The target is a DUF636 domain protein from Dothideomycetes, and the binder is a 68-residue three-helix minibinder.

Target sequence: MESKTYNGSCHCKANTFKVTVSPPLEDGHEVNDCNCSICTTNGYRLAIVSDDSVTWEKGGLDTLKKYKFGSRNLSHYFCPECGTSLAAGGSLGGVSKIGISIRALEGVDVSKLKLKPFDGKAM

Starting binder: GSLSEEEVEELLKNVERLREETIEKYKNKAFERMFEEIMKEYEKDPGNKKKFLDKIVEPLMMFLLHVQ

Co-folded model of the target and the binder:
């Protein structure tokens, strides 16, 4: 079992974190590529991990702004200072997950990602 | 860390209830189809509840994050 730890941040660095992903993003961990309006507008793709895979060094989910729509069960999180969309998620039936925007991560080779299309427009 | 078998079973019951409620509320056929293969796989190996829980949470989360 292999993992890789990535450094992530919003552009202004008010929010910085480490995320550990297993398998590494470049080795087949799925990255959700949604075609819906919020994902297109934010320009992000989400790697879904357990909450305990993320360690915040500065800021965190409590300091990010939350946006909910539709079901309003879960939140999209962005930096209130610079606008960077960092994460989305929450708790479902007691299971807590967070989708991390791979665009917020350093050193990700996009050509090696396993993109999983998600047809959000049909939802 | 790691979850006990009892915790996995409780979480699975809760997540399944949410999935069923989501199917009934939205009546979205594309969402419902996301689970067909997952359910078939679970029927072949029903003792591996942790694997099943991991497999159903992500599509449920993706749907609930994006549904209008």
């Amino acid at each position: 079992m292999e993992s890789k730890t990535y450094n992530g941040s919003c552009h202004c660095k008010a929010n910085t974190f480490k995320v550990t992903v297993s398998p590494p993003l470049e080795d087949g961990h799925e990255v959700n590529d949604c075609n819906c309006s919020i994902c297109t507008t934010n320009g992000y793709r989400l790697a879904i991990v357990s909450d305990d895979s993320v360690t915040w060094e500065k800021g965190g989910l409590d300091t990010l702004k939350k946006y909910k729509f539709g079901s309003r069960n879960l939140s999209h999180y962005f930096c209130p200072e610079c606008g960077t969309s960092l994460a989305a998620g929450g708790s479902l039936g007691g299971v807590s997950k967070i989708g991390i925007s791979i665009r917020a991560l350093e050193g990700v080779d996009v050509s090696k990602l396993k993109l999983k299309p998600f047809d959000g427009k049909a939802m | 860390g790691s979850l006990s078998e009892e915790e996995v079973e409780e979480l699975l019951k809760n997540v399944e209830r949410l999935r069923e409620e989501t199917i009934e509320k939205y009546k979205n056929k594309a969402f419902e189809r996301m689970f067909e293969e997952i359910m078939k796989e679970y029927e072949k190996d029903p003792g591996n509840k942790k694997k099943f829980l991991d497999k159903i949470v992500e599509p449920l989360m993706m749907f609930l994050l994006h549904v209008q």

The site is a chemical patchwork. Greasy target residues (I48, L74, L92, V95, F118) sit among charged ones (E30, R72, K97, K116, D119), with a glycine-rich stretch, G89 to G94, running alongside. A binder has to cover the grease without stranding a charge or colliding with a surface that has little room. Helix 3 of the binder does most of the touching, helix 1 lies near G93 to V95, and helix 2 reaches F118 and M123.

Everything said here about structure and binding is inferred by computation, not observed in an experiment.

Each mutant is built on the incumbent, the best design so far. The first incumbent is the starting binder.

### Mutant 1: F63L, L65K, H66F

All three mutations are on helix 3. F63 packs against the target's M123. L65 sits against L74, H76 and A88, and its backbone hydrogen-bonds to H76. H66 touches C34, C36, C39 and F118. Do F63->L, L65->K and H66->F strengthen or weaken the complex with the target?

Prediction: They weaken it, by a wide margin. The model finds no trustworthy placement for the new side chains. L65->K puts a charge where the neighbors are largely greasy, a plausible problem, but the three mutations can't be separated.

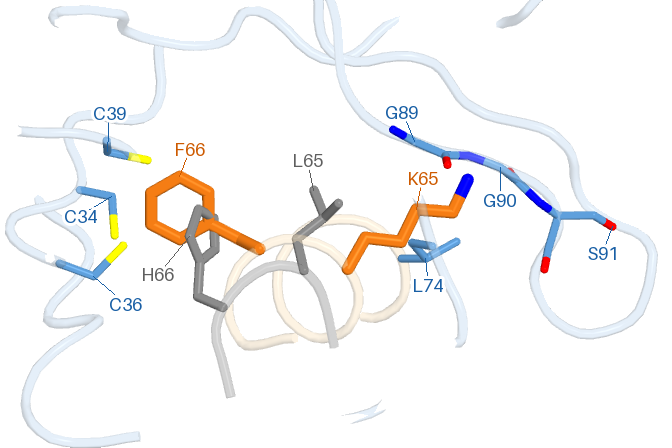
H66->F and L65->K laid onto the earlier pose, with old side chains gray, new ones orange and target residues, including C36, C39 and L74, blue. The close-ups each come from a single predicted structure, whose polar contacts are dashed; the discussion ignores those that don't recur across predictions.

### Mutant 2: L11K, L53F

L11 on helix 1 packs on the target's G94 and V95, and L53 on helix 3 also leans on V95. Would L11->K with L53->F be a step backward for this binder?

Prediction: Yes, binding worsens. Neither new residue gets a reliable position. Lysine swaps a greasy contact with V95 for a charge, which may hurt, though L53->F could share the blame.

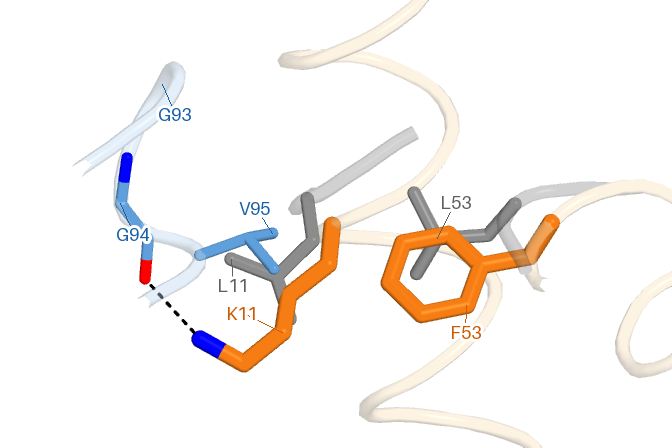
L11->K and L53->F beside the target's G93, G94 and V95.

### Mutant 3: E16K, L18E

On helix 1, E16 has no steady contact with the target, while L18 packs on L92. Would the binder bind better or worse after E16->K and L18->E?

Prediction: Neither, it should be similar. E18 gives up L92 and only grazes G93. Elsewhere, the binder's L64 now covers L92 and D54 forms a salt bridge with K97, while V57 loses K97 and M61 loses I98. The gains probably offset the losses.

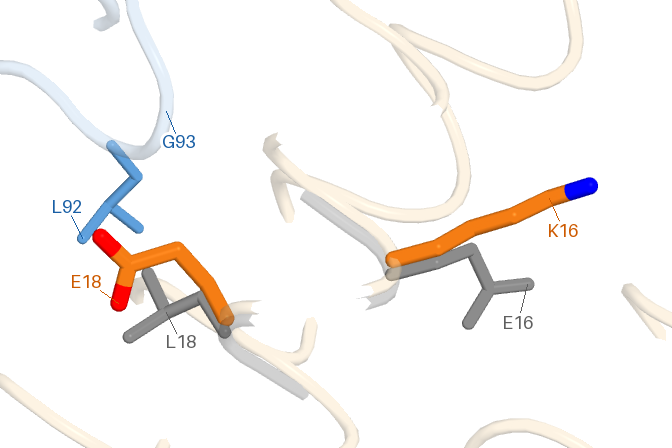
L18->E and E16->K near the target's L92 and G93.

### Mutant 4: L18F, L64I

The incumbent is still the starting binder, so L18 is again on L92. L64, on helix 3, has a backbone hydrogen bond to the target's S71. Say what L18->F and L64->I do to the interaction with the target.

Prediction: They loosen it. F18 stays on L92, and I64 packs on L74 and L92 but loses the S71 bond. M61 lets go of L92 and I98, and V67 of S71, despite a new D54 salt bridge with K97. The bulkier F18 may be crowding its neighbors, but that is a guess.

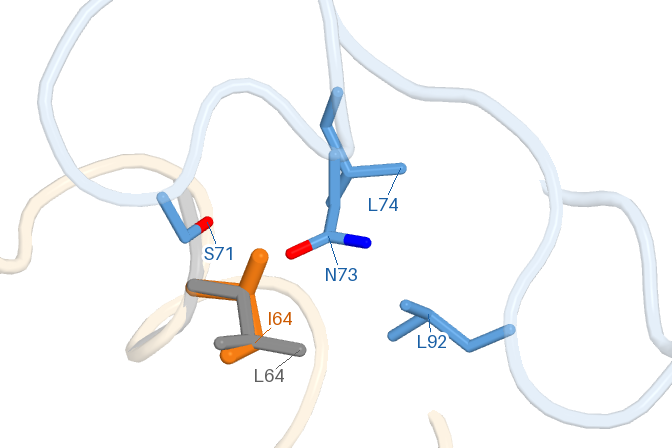
L64->I among the target's S71, N73, L74 and L92.

### Mutant 5: L11T, Y26L

L11 packs on G94 and V95, and Y26, also on helix 1, just brushes S71. Do L11->T and Y26->L strengthen or weaken the complex with the target?

Prediction: They weaken it severely. Neither residue can be placed with confidence. Threonine is smaller and more polar than leucine, so it probably covers V95 less well. Y26->L can't be ruled out as a contributor.

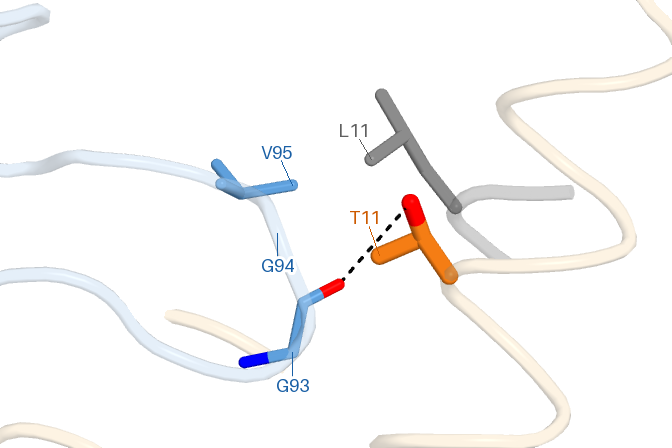
L11->T facing the target's G93, G94 and V95.

### Mutant 6: V57I, L64Q

Both positions are on helix 3. V57 packs on V95 and K97, and L64 bonds to S71 through its backbone. Would V57->I and L64->Q be a step backward for this binder?

Prediction: No, more like standing still. I57 adds L92 to its contacts. Q64 keeps the backbone bond, adds side-chain hydrogen bonds to S71 and N73, and packs on L74 and L92. Only M61's contact with I98 disappears. The contacts alone would suggest a gain, so they don't explain the tie.

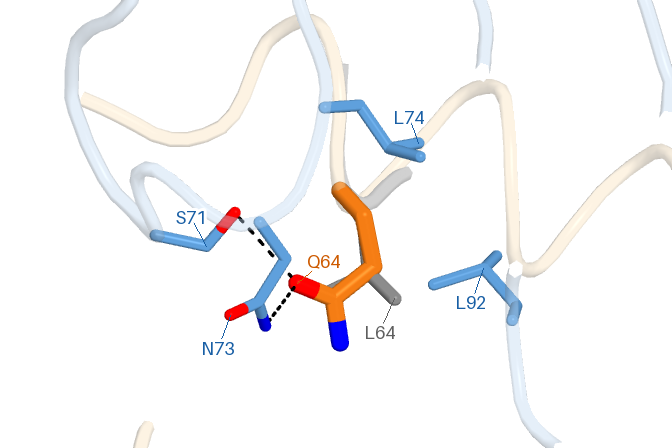
L64->Q with the target's S71, N73, L74 and L92.

### Mutant 7: V57F, E58D

V57 touches V95 and K97. Its neighbor E58 hydrogen-bonds to N32 and packs on I48, but lies close to E30, a like charge. Would the binder bind better or worse after V57->F and E58->D?

Prediction: Better. F57 spans L92, V95 and K97, while D58 keeps I48 and forms a salt bridge with K97. D54 pairs with K97 too, N14 hydrogen-bonds to the backbone of G93, and L64 reaches L92, though M61 leaves it. More greasy cover and better-matched charge are the likely reasons. This mutant becomes the incumbent.

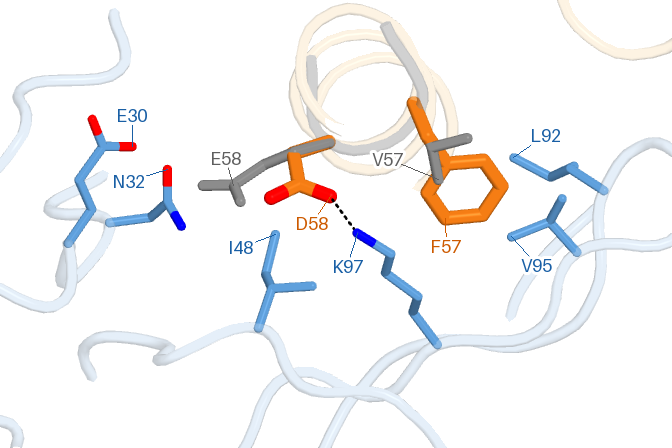
V57->F and E58->D around the target's E30, I48, L92, V95 and K97.

### Mutant 8: A30F, D54N, H66Q

In the new incumbent, A30 on helix 2 packs on A122 and M123, D54 on helix 3 pairs with K97, and H66 touches C34, C36, C39 and F118. Say what A30->F, D54->N and H66->Q do to the interaction with the target.

Prediction: They loosen it drastically, and no new side chain is placed reliably. D54->N removes a negative charge facing K97 and A30->F adds bulk. Either might matter, but nothing here separates them.

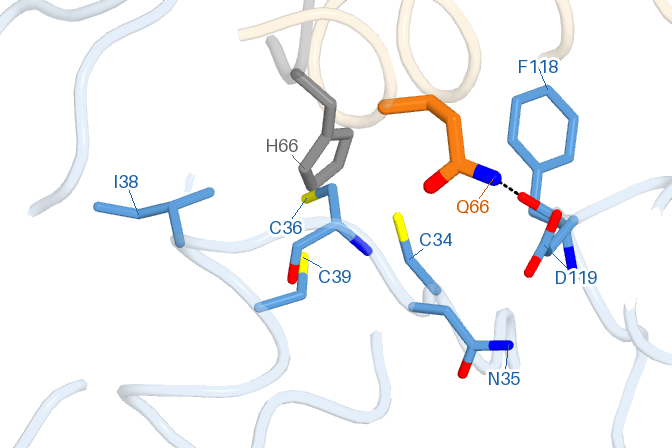
H66->Q near the target's C34, C36, C39 and F118.

### Mutant 9: Y26H, L60Y, L64Y

Y26 just brushes S71. On helix 3, L60 packs on L92, and L64 does too while its backbone bonds to S71. Do Y26->H, L60->Y and L64->Y strengthen or weaken the complex with the target?

Prediction: They weaken it, and heavily. The model can't settle the new residues. Two large tyrosines in place of leucines near L92 may simply be too much bulk, though Y26->H remains a confounder.

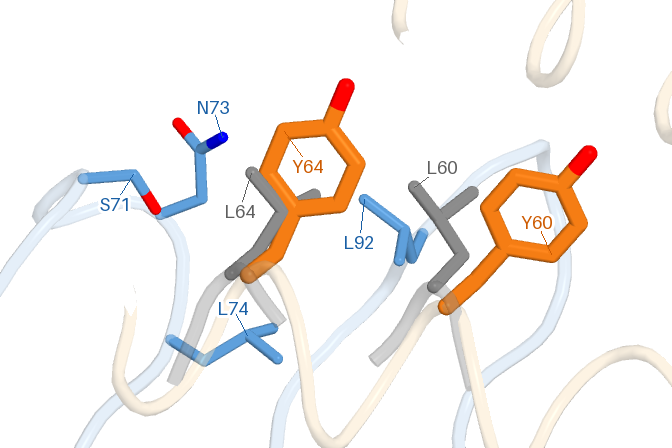
L64->Y and L60->Y around the target's S71, L74 and L92.

### Mutant 10: A30M, V67F

A30 packs on A122 and M123, and V67, in the loop after helix 3, packs on S71. Would A30->M and V67->F be a step backward for this binder?

Prediction: Yes, binding worsens by a large step. Yet M30 keeps both contacts and adds D119, and the binder's Q68 gains F69. On the debit side, F67 leaves S71 and only skims M123, and N28 loses its hydrogen bond to the backbone of A122. These modest shifts don't explain so large a drop.

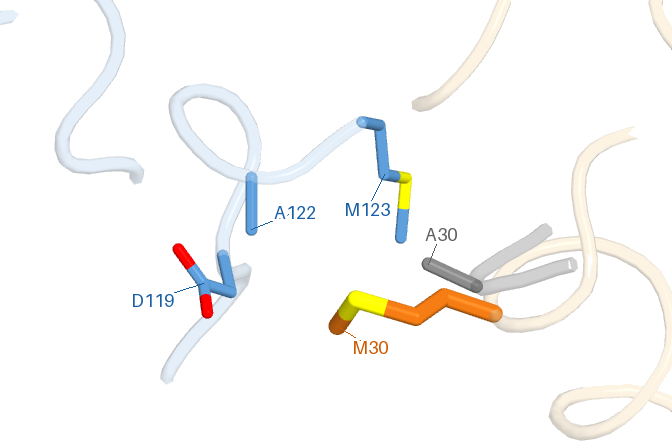
A30->M beside the target's D119, A122 and M123.

### Mutant 11: A30K, F57V

A30 still rests on A122 and M123, and F57 covers L92, V95 and K97. Would the binder bind better or worse after A30->K and F57->V?

Prediction: Neither, it should be similar. K30 keeps its contacts and gains a salt bridge with D119. V57 gives up L92, which M61 picks up as L64 leaves it, and the N14 bond to G93 and the D54 salt bridge with K97 vanish. The new charge pair may be compensating for those losses.

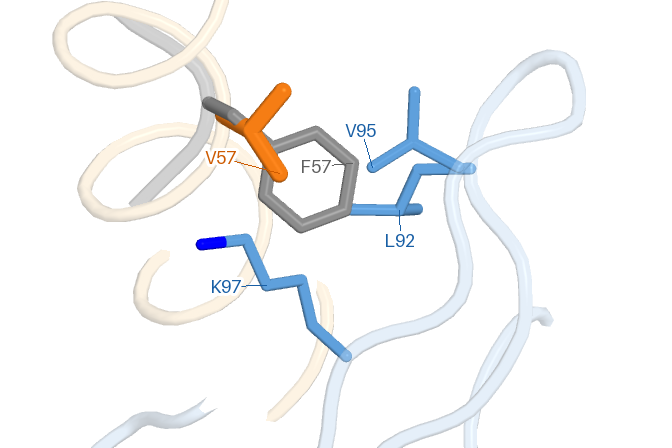
F57->V against the target's L92, V95 and K97.

### Mutant 12: L18G, D58F, L65F

L18 packs on L92. D58 packs on I48 and pairs with K97. L65 sits on L74, H76, A88 and G89, with its backbone bonded to H76. Say what L18->G, D58->F and L65->F do to the interaction with the target.

Prediction: They loosen it dramatically, with no dependable placement for any of the three. Phenylalanine at 58 can't form a salt bridge with K97, one likely cost among several possible ones.

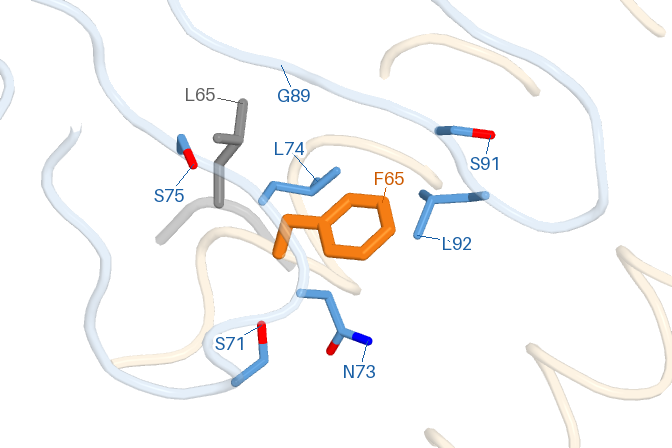
L65->F laid onto the earlier pose, near the target's L74, G89 and L92.

### Mutant 13: L18I, H66Q, V67H

L18 packs on L92, H66 on C34, C36, C39 and F118, and V67 on S71. Do L18->I, H66->Q and V67->H strengthen or weaken the complex with the target?

Prediction: They strengthen it. I18 stays on L92. Q66 touches C36 and G120 and hydrogen-bonds to the backbone of G120, while H67's side chain bonds to the backbone of M123. M62 gains C34, and L64's bond to S71 is lost. Polar side chains meeting polar backbone groups are a likely reason. This mutant is the new incumbent.

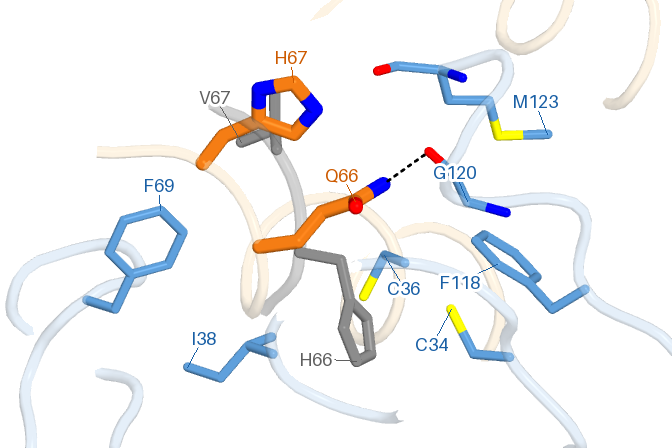
H66->Q and V67->H near the target's C36, F118, G120 and M123.

### Mutant 14: V15Y, N28G, F57L

V15 on helix 1 packs on V95. N28, in the loop before helix 2, packs on M123 and hydrogen-bonds to the backbone of A122. F57 covers L92, V95 and K97. Would V15->Y, N28->G and F57->L be a step backward for this binder?

Prediction: Yes, binding worsens greatly, and the new residues can't be placed reliably. Glycine has no side chain to replace N28's contacts, which may be part of the cost.

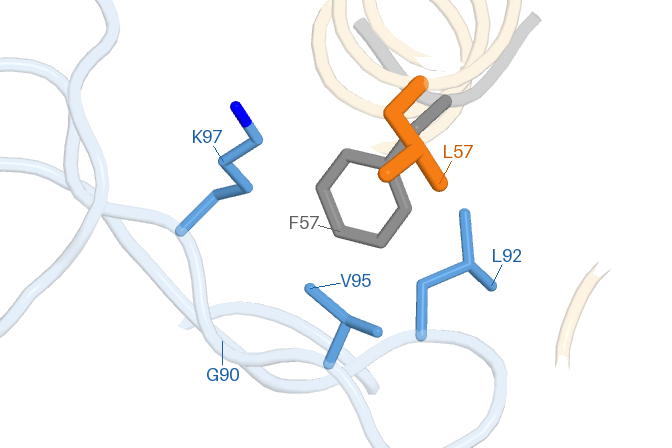
F57->L beside the target's G90, L92, V95 and K97.

### Mutant 15: M39E, K55R

Neither M39 on helix 2 nor K55 on helix 3 holds a steady contact with the target. Would the binder bind better or worse after M39->E and K55->R?

Prediction: Better. E39 still touches nothing on the target, and R55 lands near K116, a like charge that should not help. H67 gains a backbone hydrogen bond to S71, but the contacts don't really account for the improvement. This mutant takes over as the incumbent.

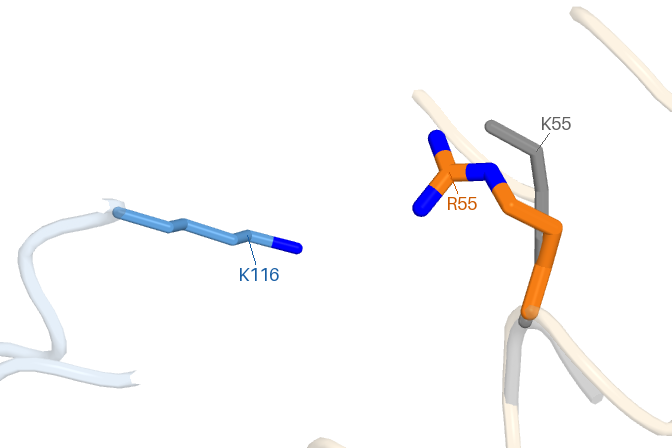
K55->R near the target's K116.

### Mutant 16: N28V, F57N

N28 packs on M123, and F57 on L92, V95 and K97. Say what N28->V and F57->N do to the interaction with the target.

Prediction: They loosen it sharply, and neither new side chain settles. Asparagine at 57 is smaller and polar, a poor match for L92 and V95, though N28->V may also contribute.

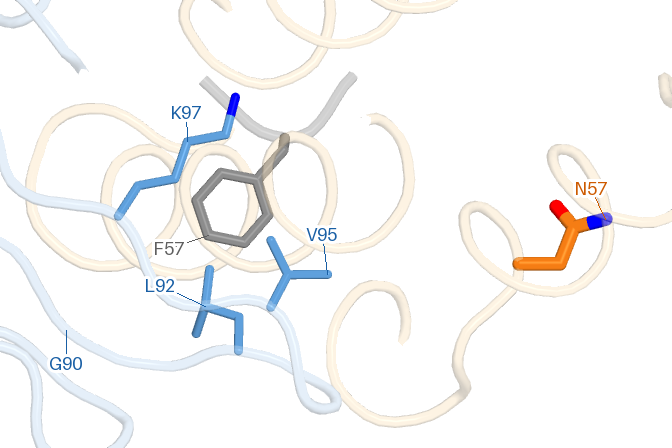
F57->N laid onto the earlier pose, facing the target's L92, V95 and K97.

### Mutant 17: I18F, F57L

I18 packs on R72 and L92, and F57 on L92, V95 and K97. Do I18->F and F57->L strengthen or weaken the complex with the target?

Prediction: They weaken it, again by a lot. L57 keeps all three contacts, and F18 trades R72 for G93. V15 gains V95 and M61 gains L92, but L11 loses G94, N14 loses G93, and D58 ends up near E30. A weaker hold by helix 1 is one possible reason.

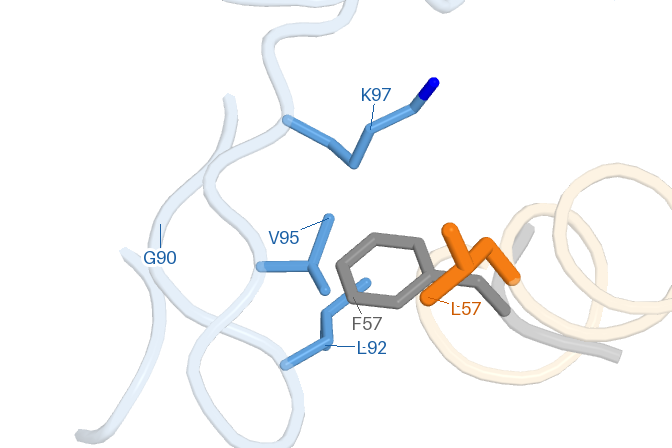
F57->L with the target's L92, V95 and K97.

### The final design

The best design is mutant 15, which carries V57F, E58D, L18I, H66Q, V67H, M39E and K55R. It is predicted to bind far better than the starting binder.

Final binder: GSLSEEEVEELLKNVERIREETIEKYKNKAFERMFEEIEKEYEKDPGNKKKFLDRIFDPLMMFLLQHQ

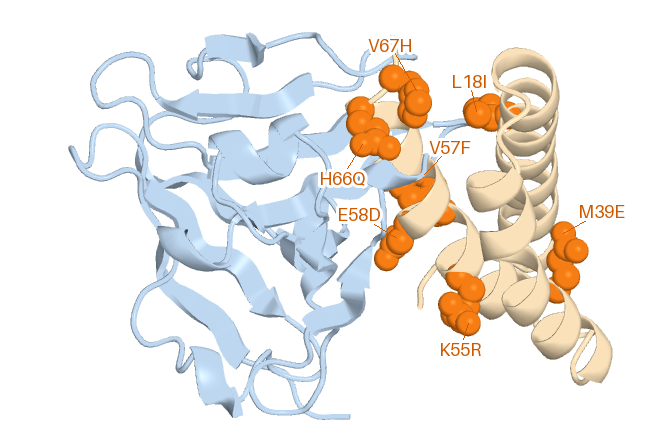
The whole final complex, with the target pale blue, the binder pale orange and the side chains that differ from the start shown as orange spheres.

### What this target wants from a binder

The predictions favor a greasy helix 3 with well-placed charge. Position 57 should cover L92 and V95. Phenylalanine arrived with a gain, valine and isoleucine came with ties, and leucine and asparagine appeared only in large drops. An acid at 58, ideally aspartate, can pair with K97, as can D54. Leucine is the safe choice at 65, since lysine and phenylalanine both came with steep losses.

At the end of helix 3, polar side chains at 66 and 67 look useful for bonding to the backbone of G120 and M123. Q66 also appeared in one failed mutant, so it is no guarantee.

On helix 1, keep leucine at 11 near V95 and a branched or straight greasy residue such as isoleucine or leucine at 18. Phenylalanine at 18 accompanied two losses, while glutamate was tolerated once. Keep N28, and keep position 30 small or perhaps lysine, near D119. Avoid extra aromatic bulk at 30, 60 and 64. Most of these mutations were tested together, so treat each lesson as a lead rather than a rule.